# Antibody Fv design against a bacterial DNA-binding protein

The target is a bacterial DNA-binding protein, possibly a single domain of it. The binding site spans helices, strands and loops, including a short glycine-rich stretch.

Target sequence: MIEDNSWNWELRLLTRAEVEAIFGFPTRRYLEIVAGTGTGPIEIRIGRTVRYKASDVQAWIEQHRAARQP

Starting Fv: VH: EVQLVESGAEVKKPGASVKVSCKASGYTFTSNGDHWVRQAPGQRLEWMGWIRGQDGETKYSQKFQDRVTITRDTSASTAYMELSSLRSEDTAIYYCARYEAYLDFPEDDPTLDLRMYWGQGTLVTVSS VL: QSALTQPASVSGSPGQSITISCTGTSSDMGDDAIISWFQQHPGKAPKLMLYDVSNRASGVSSRFSGSKSGNTASLTISGLQAEDEADYYCSSIQRDRTEVFGGGTKLTVL

In silico complex, binder last:
């Protein structure tokens, strides 16, 4: 269902499960935690559902990557 | 190192307003939100509200929503909490706090490292 | 406004294990809630110990662990040390993104 050979995913509205699958999170609970604490990717709310743009998730990952220290 | 520095202690009369600032310094992410928590002397922690850094969305405790306003100046990395119509029972230490999510990649999968930073607290005393 | 219920105090001896409970309503403690634990020493800001029931914050000793059953969350401290003497608060971030704290528990190490 989520596997797609047509790469327009940057503009697709993704579920938390799809974000987990595409970006390799070990659990979708991470997205729930960061949403609840106000430090997660931009959420698109449609009623009671939450969606993400892949580009917003990618930007969030890069902003929050832990800095490597020598 | 991230530090949250709050504005100095304030003494107010009943009916006045107070505005406490919270400035982030050091290395920090721009999408974080600020939470405000108060603690009266000898009492429990009490959540007041929150502002999301990315879009400025606010959420307030029902107890405070008619009197509290939380704002931000993203260019100054500063959040503000203003409490109006002060009463003696509003005497408390007011903390700002910030969650920051870090994604660590020790292996193929990201690992969430949730951290939390707190300001030093601002004592607001309300007396007639 | 409701608070989560915690015992007012708990005590233990060095080396013992102790457990602090945190109870709320089903809406406070549902599966969507994010339950956290904070340690506060006198005169200092709180420190996040556990988030989302059982995840230790960075730098927190493995002596601190958490669990939840029904509407009660628990913080367990094993191998009790003098430095653990502090006030402990639980919190719940609810589905609507509001947060409520427990009343706090004073831990005394005898």
């Amino acid at each position: 269902m989520i596997e797609d050979n047509s790469w327009n995913w940057e503009l697709r509205l993704l579920t938390r499960a799809e974000v987990e699958a595409i970006f390799g999170f070990p659990t979708r609970r991470y997205l729930e935690i960061v949403a609840g604490t106000g430090t997660g990717p931009i959420e698109i709310r449609i009623g009671r559902t939450v969606r993400y743009k892949a580009s917003d998730v990618q930007a969030w990952i890069e902003q929050h990557r832990a800095a490597r220290q020598p | 190192e991230v530090q949250l520095v709050e504005s100095g202690a304030e003494v107010k009369k009943p009916g006045a307003s107070v505005k406490v600032s919270c400035k982030a310094s050091g290395y920090t992410f721009t999408s974080n939100g600020d939470h405000w928590v108060r603690q009266a002397p000898g009492q429990r922690l009490e959540w007041m509200g929150w502002i999301r850094g990315q879009d400025g969305e606010t959420k307030y405790s029902q107890k405070f929503q008619d009197r509290v306003t939380i704002t931000r100046d993203t260019s100054a990395s500063t959040a503000y909490m203003e409490l109006s119509s002060l009463r003696s029972e509003d005497t408390a230490i007011y903390y700002c706090a910030r969650y920051e999510a870090y994604l660590d990649f020790p292996e193929d999968d990201p690992t969430l490292d949730l951290r939390m930073y707190w300001g030093q607290g601002t004592l607001v005393t309300v007396s007639s | 406004q409701s608070a989560l219920t915690q015992p007012a105090s708990v005590s233990g001896s060095p080396g013992q294990s102790i457990t602090i409970s945190c109870t709320g309503t089903s809406s406070d403690m549902g599966d969507d809630a994010i339950i956290s634990w904070f340690q506060q020493h006198p005169g200092k800001a709180p420190k996040l110990m556990l988030y989302d029931v059982s995840n230790r914050a960075s730098g927190v000793s493995s002596r601190f662990s958490g669990s939840k059953s029904g509407n009660t969350a628990s913080l367990t401290i094993s191998g009790l040390q003098a430095e653990d003497e502090a006030d402990y608060y639980c919190s719940s971030i609810q589905r609507d993104r509001t947060e409520v704290f427990g009343g706090g528990t004073k831990l005394t190490v005898l």

All structures and binding outcomes here are computed, not measured. Numbering runs sequentially along each chain rather than following an antibody scheme. Binder residues are labelled VH or VL. Each variant is built on, and compared with, the parent sequence, meaning the best design so far.

## CDR-H1 and CDR-L3

One would expect the VH F29→N variant to bind about as tightly as the parent sequence. The phenylalanine rests against target Q63 and H64, while asparagine only grazes H64 and A67. That aromatic contact appears dispensable here, and the parent stays.

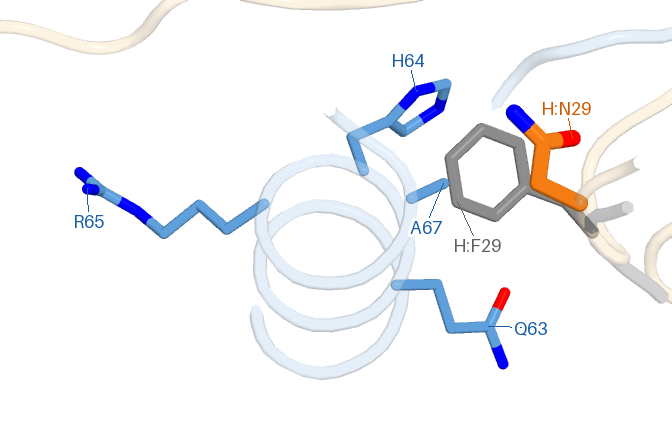
VH F29→N near target Q63 and H64, with the old side chain gray, the new one orange and target residues blue. Here and below, any dashes link polar atoms that lie close in one sampled model; some don't hold up in repeat predictions, and the text doesn't count them.

Predicted binding with VL R97→Y improves. The arginine forms a salt bridge with target E43 but sits close to two positive charges, target R16 and R45. Tyrosine hydrogen-bonds to R16 and E43, still packs on A35 and G36, and also lies against E43 and R45. A neutral, polar ring probably relieves repulsion while filling the site. Nearby, VH R52 picks up a salt bridge to target E43. This variant becomes the parent sequence.

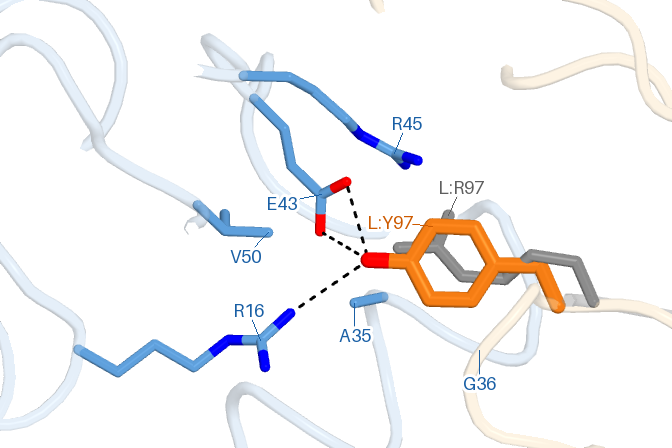
VL R97→Y among target R16, A35, G36, E43 and R45.

For VH T30→P, predicted affinity shows no real departure from the parent. Threonine only brushes target Q63 and proline makes no lasting contact, so little is at stake. The mutation is not kept.

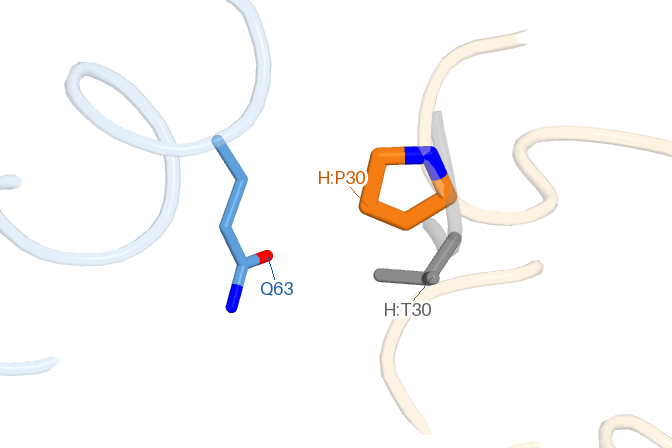
VH T30→P beside target Q63.

With VH S31→G installed, the Fv is expected to be an equivalent binder. Serine's hydrogen bonds to target Q63 and H64 give way to a faint contact with G38. Those bonds seem to add little, perhaps because water can replace them. The parent is unchanged.

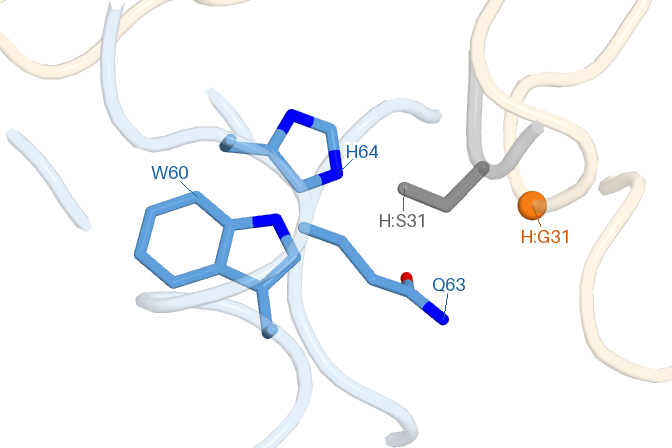
VH S31→G near target W60, Q63 and H64.

## The target's aromatic surface and glycine-rich loop

The VH H35→Q/A101→T/P110→W/T111→E variant binds about as strongly as the parent in the prediction. Tryptophan extends proline's contact with target P26 to F25 and Y30, and hydrogen-bonds to the G24 backbone. VH T101 adds contacts with target V34 and T39, but VH Q35 loses histidine's hydrogen bond to the target T37 backbone. VH 111 stays marginal. Gains and losses may cancel, and the parent stays.

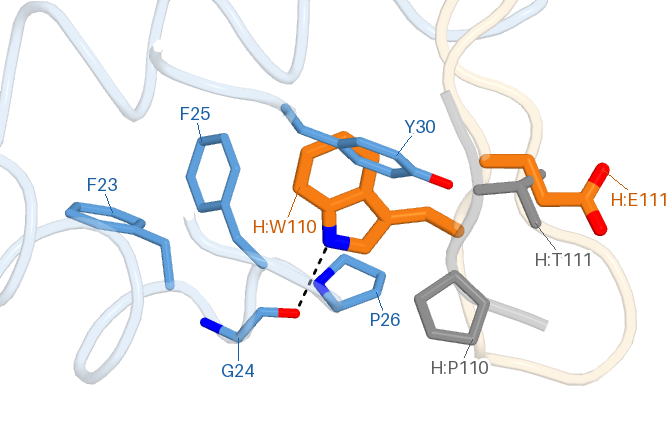
VH P110→W/T111→E by target G24, F25, P26 and Y30.

VH G33→D/F105→N with VL I34→Q/Y51→M seems highly unfavorable to predicted binding. No reliable bound arrangement emerges, so the new contacts are unknown. In the parent, VH F105 covers target G24, F25 and I61, both VL residues touch target I33, and VH G33 skirts target T37–T39. Losing hydrophobic cover and adding a charge are plausible causes that cannot be separated. The variant is dropped.

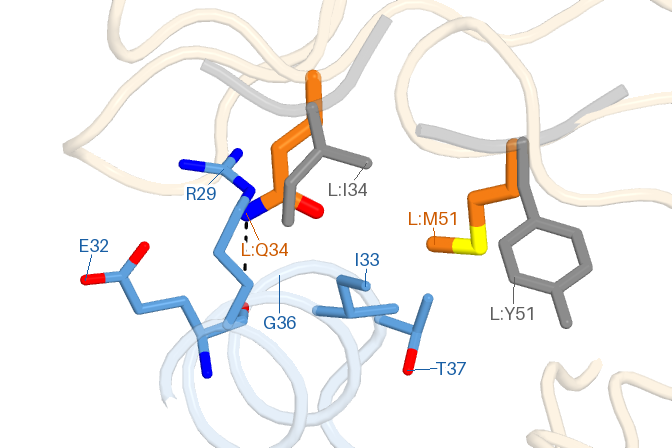
VL I34→Q/Y51→M around target R29, E32 and I33.

One would expect VH G33→M/D55→E/L103→Q with VL D31→E to bind far more weakly than the parent. VH Q103 retains leucine's backbone hydrogen bonds but puts a polar amide against hydrophobic target F25, W60 and I61. VH E55 loses contact with target I42, and VL E31 loses the backbone hydrogen bond to target R29. VH M33 packs on target G38, while the bond from VH H35 to target T37 disappears. Any of these could contribute, and none of the mutations is kept.

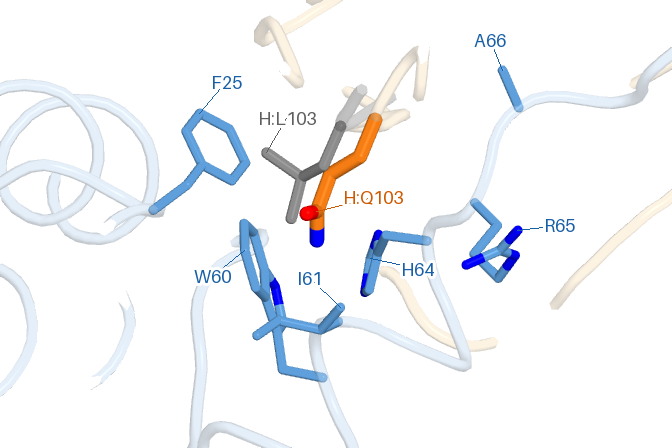
VH L103→Q against target F25, W60, I61 and H64.

Predicted binding with VH G33→H holds. Histidine packs on target G38 and forms a backbone-to-backbone hydrogen bond with it, while VH W50 loses its own contact there. This looks like an even trade, so the parent stays. Bulk at VH 33 is therefore unlikely to explain the previous two declines by itself.

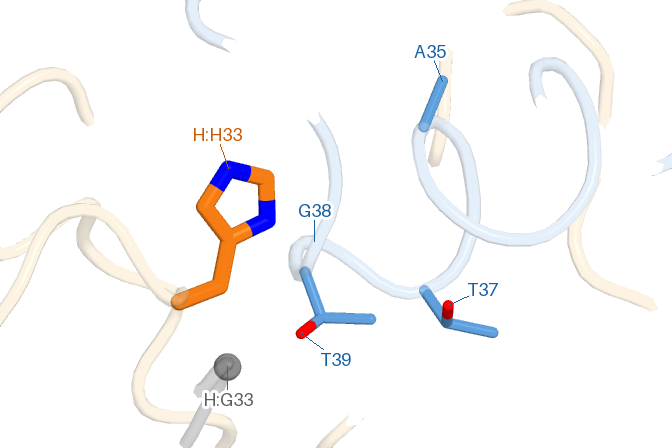
VH G33→H beside target T37, G38 and T39.

For VH A101→S/L103→I with VL D52→T/Y97→Q, predicted affinity declines sharply. VH S101 adds hydrogen bonds to target T39 and H64, but VH I103 loses leucine's packing on target F25 and I61 and its backbone bonds to H64 and A66. VL T52 gives up the salt bridge to target R29, and VL Q97 lacks tyrosine's bond to target R16. The losses apparently outweigh the new bonds, and the variant is set aside.

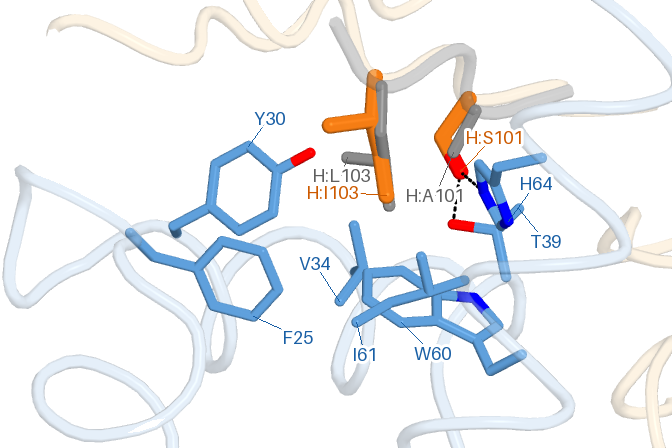
VH L103→I/A101→S near target F25, T39, W60, I61 and H64.

With VH P110→F installed, the Fv should be an equivalent binder by prediction. Phenylalanine reaches target F25 and Y30 as well as P26, much as tryptophan does. Extra aromatic contact here brings no evident benefit, and the parent is retained.

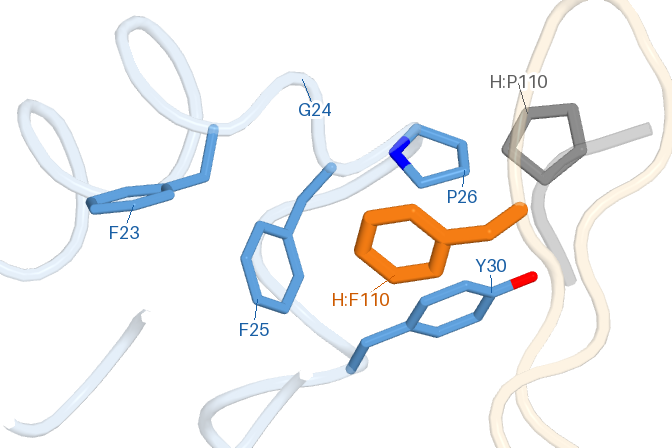
VH P110→F by target F25, P26 and Y30.

## Around target H64 and R29

The VH Y27→F variant is modelled to bind as strongly as the parent. Neither ring makes persistent contact with the target, which likely explains why the hydroxyl is not missed. The parent stays.

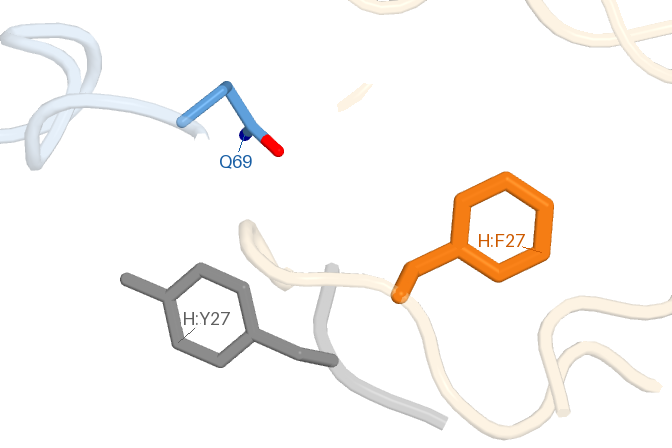
VH Y27→F shown with target Q69.

It seems that VH A101→D is unfavorable to predicted binding. Aspartate keeps alanine's backbone bond to target H64, adds hydrogen bonds to T39 and H64, and packs on V34. However, neighboring VH L103 loses both backbone bonds, to target H64 and A66. A charge in this spot may be costly to bury and may shift the loop. The mutation is dropped.

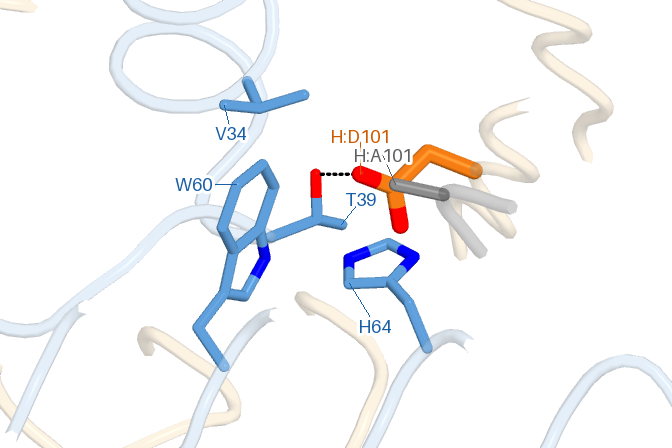
VH A101→D among target V34, T39, W60 and H64.

One would expect the VL D52→W variant to bind far more weakly than the parent. Tryptophan packs on target R29, E32 and I33 but cannot replace aspartate's salt bridge to R29. The backbones of VL D32 and A33 also lose their hydrogen bonds to that arginine, suggesting that the aspartate organizes a small network around it. The parent stays.

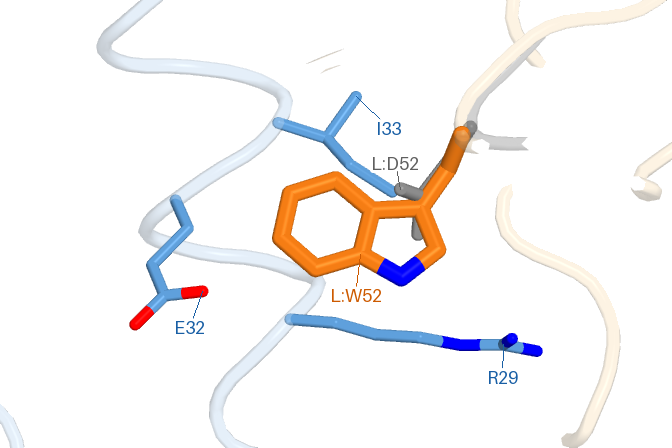
VL D52→W beside target R29, E32 and I33.

## CDR-H3 and the neighboring loops

Predicted binding with VH T30→P/S31→G/P106→D/P110→I improves. VH I110 packs on target F25, where proline touched P26. VH D106 comes just within reach of target R68, a potentially compatible charge. VH P30 has no lasting contact and VH G31 gives up serine's hydrogen bonds; each is neutral alone. These modest contact changes do not clearly explain the gain, and no single mutation can be credited. All four enter the parent sequence.

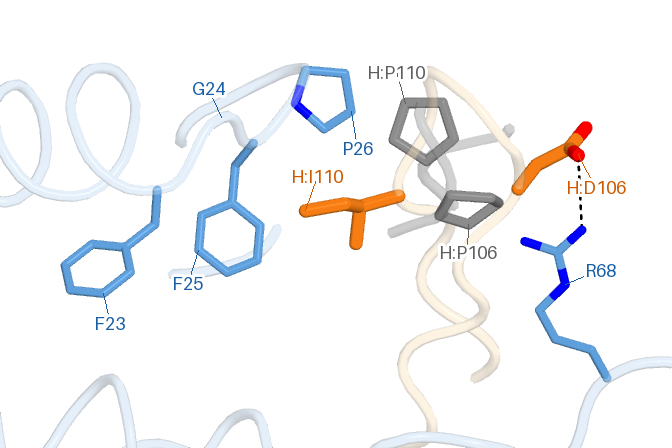
VH P110→I/P106→D near target F25, P26 and R68.

For VH W50→Y/R52→H/L103→F/I110→L, predicted affinity declines from the new parent. VH Y50 keeps contact with target G38, and VH L110 touches target F25 and P26. However, VH H52 loses the salt bridge to target E43, and VH F103 loses packing on target I61 and H64 along with leucine's backbone bonds. Hydrophobicity alone may not suffice at VH 103. The variant is not kept.

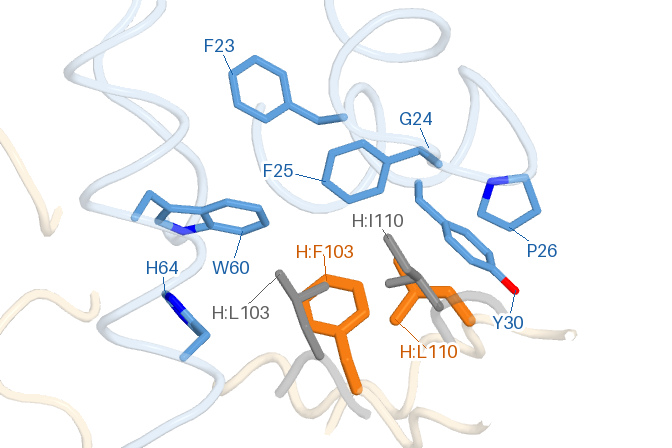
VH L103→F/I110→L around target F25, P26, W60 and H64.

With VH G31→Y/D104→N/I110→T and VL D52→S installed, the Fv is predicted to be a far inferior binder. VH Y31 gains contacts with target Q63 and H64, VH T110 still touches target F25, and VH 104 remains marginal. VL S52 hydrogen-bonds to target R29 but lacks the charge pairing. That loss is a likely contributor, given the tryptophan result, though it is not isolated here. The parent stays.

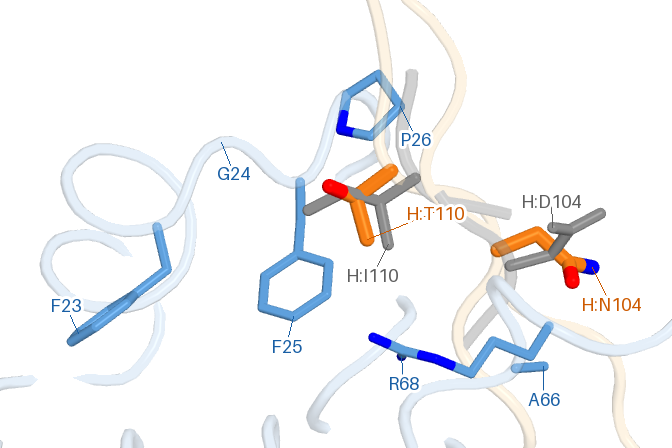
VH I110→T/D104→N near target F25, A66 and R68.

The VH I110→N/L112→R/L114→V with VL Y97→D variant binds much less strongly than the parent in the prediction. VH N110 leaves target F25, and VH R112 gives up leucine's packing on target I33 and V34, turning toward P26 and T27. VH 114 stays peripheral. VL D97 forms a salt bridge with target R45 but sits near negatively charged E43, mirroring the original arginine's conflict. Lost hydrophobic contact and repulsion could both matter, and the variant is dropped.

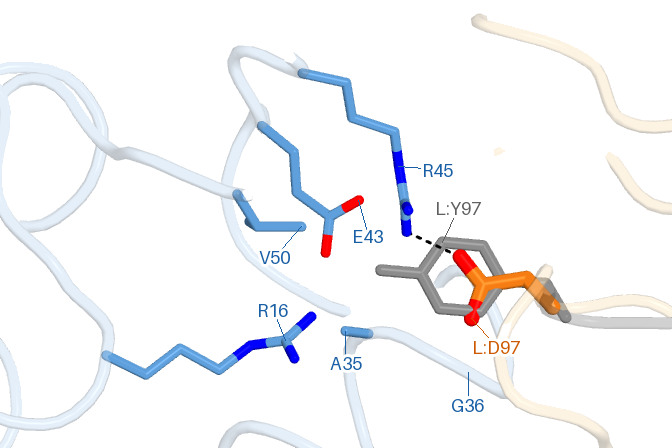
VL Y97→D among target R16, G36, E43 and R45.

## The resulting interface

The best design carries VL R97→Y and VH T30→P/S31→G/P106→D/P110→I. It is predicted to bind far better than the starting Fv, with moderate confidence in the modelled interface.

Final Fv: VH: EVQLVESGAEVKKPGASVKVSCKASGYTFPGNGDHWVRQAPGQRLEWMGWIRGQDGETKYSQKFQDRVTITRDTSASTAYMELSSLRSEDTAIYYCARYEAYLDFDEDDITLDLRMYWGQGTLVTVSS VL: QSALTQPASVSGSPGQSITISCTGTSSDMGDDAIISWFQQHPGKAPKLMLYDVSNRASGVSSRFSGSKSGNTASLTISGLQAEDEADYYCSSIQRDYTEVFGGGTKLTVL

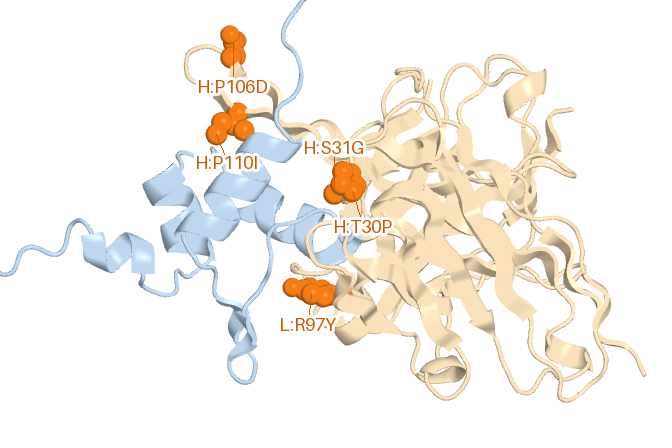
The final complex, with the target pale blue, the binder pale orange and side chains that differ from the start as orange spheres.

The predictions favor an acidic side chain at VL 52, paired with target R29 alongside the CDR-L1 backbone. At VL 97 they favor a neutral aromatic that can hydrogen-bond, since target R16, E43 and R45 present both charges. VH R52 supplies the partner for target E43.

They also favor hydrophobic cover from CDR-H3: VH L103 on target F25, W60 and I61 with its backbone bonds intact, VH F105 on target I61, VH I110 on target F25, and VH L112 on target Y30, I33 and V34. This evidence comes mostly from combined mutations. VH 101 appears best kept small and uncharged, whereas the tested CDR-H1 positions 27 and 29–31 tolerate single changes.

The changes to avoid, on these predictions, are removing the charge at VL 52, placing a charge at VL 97 or VH 101, and trading hydrophobic CDR-H3 contacts for polar ones.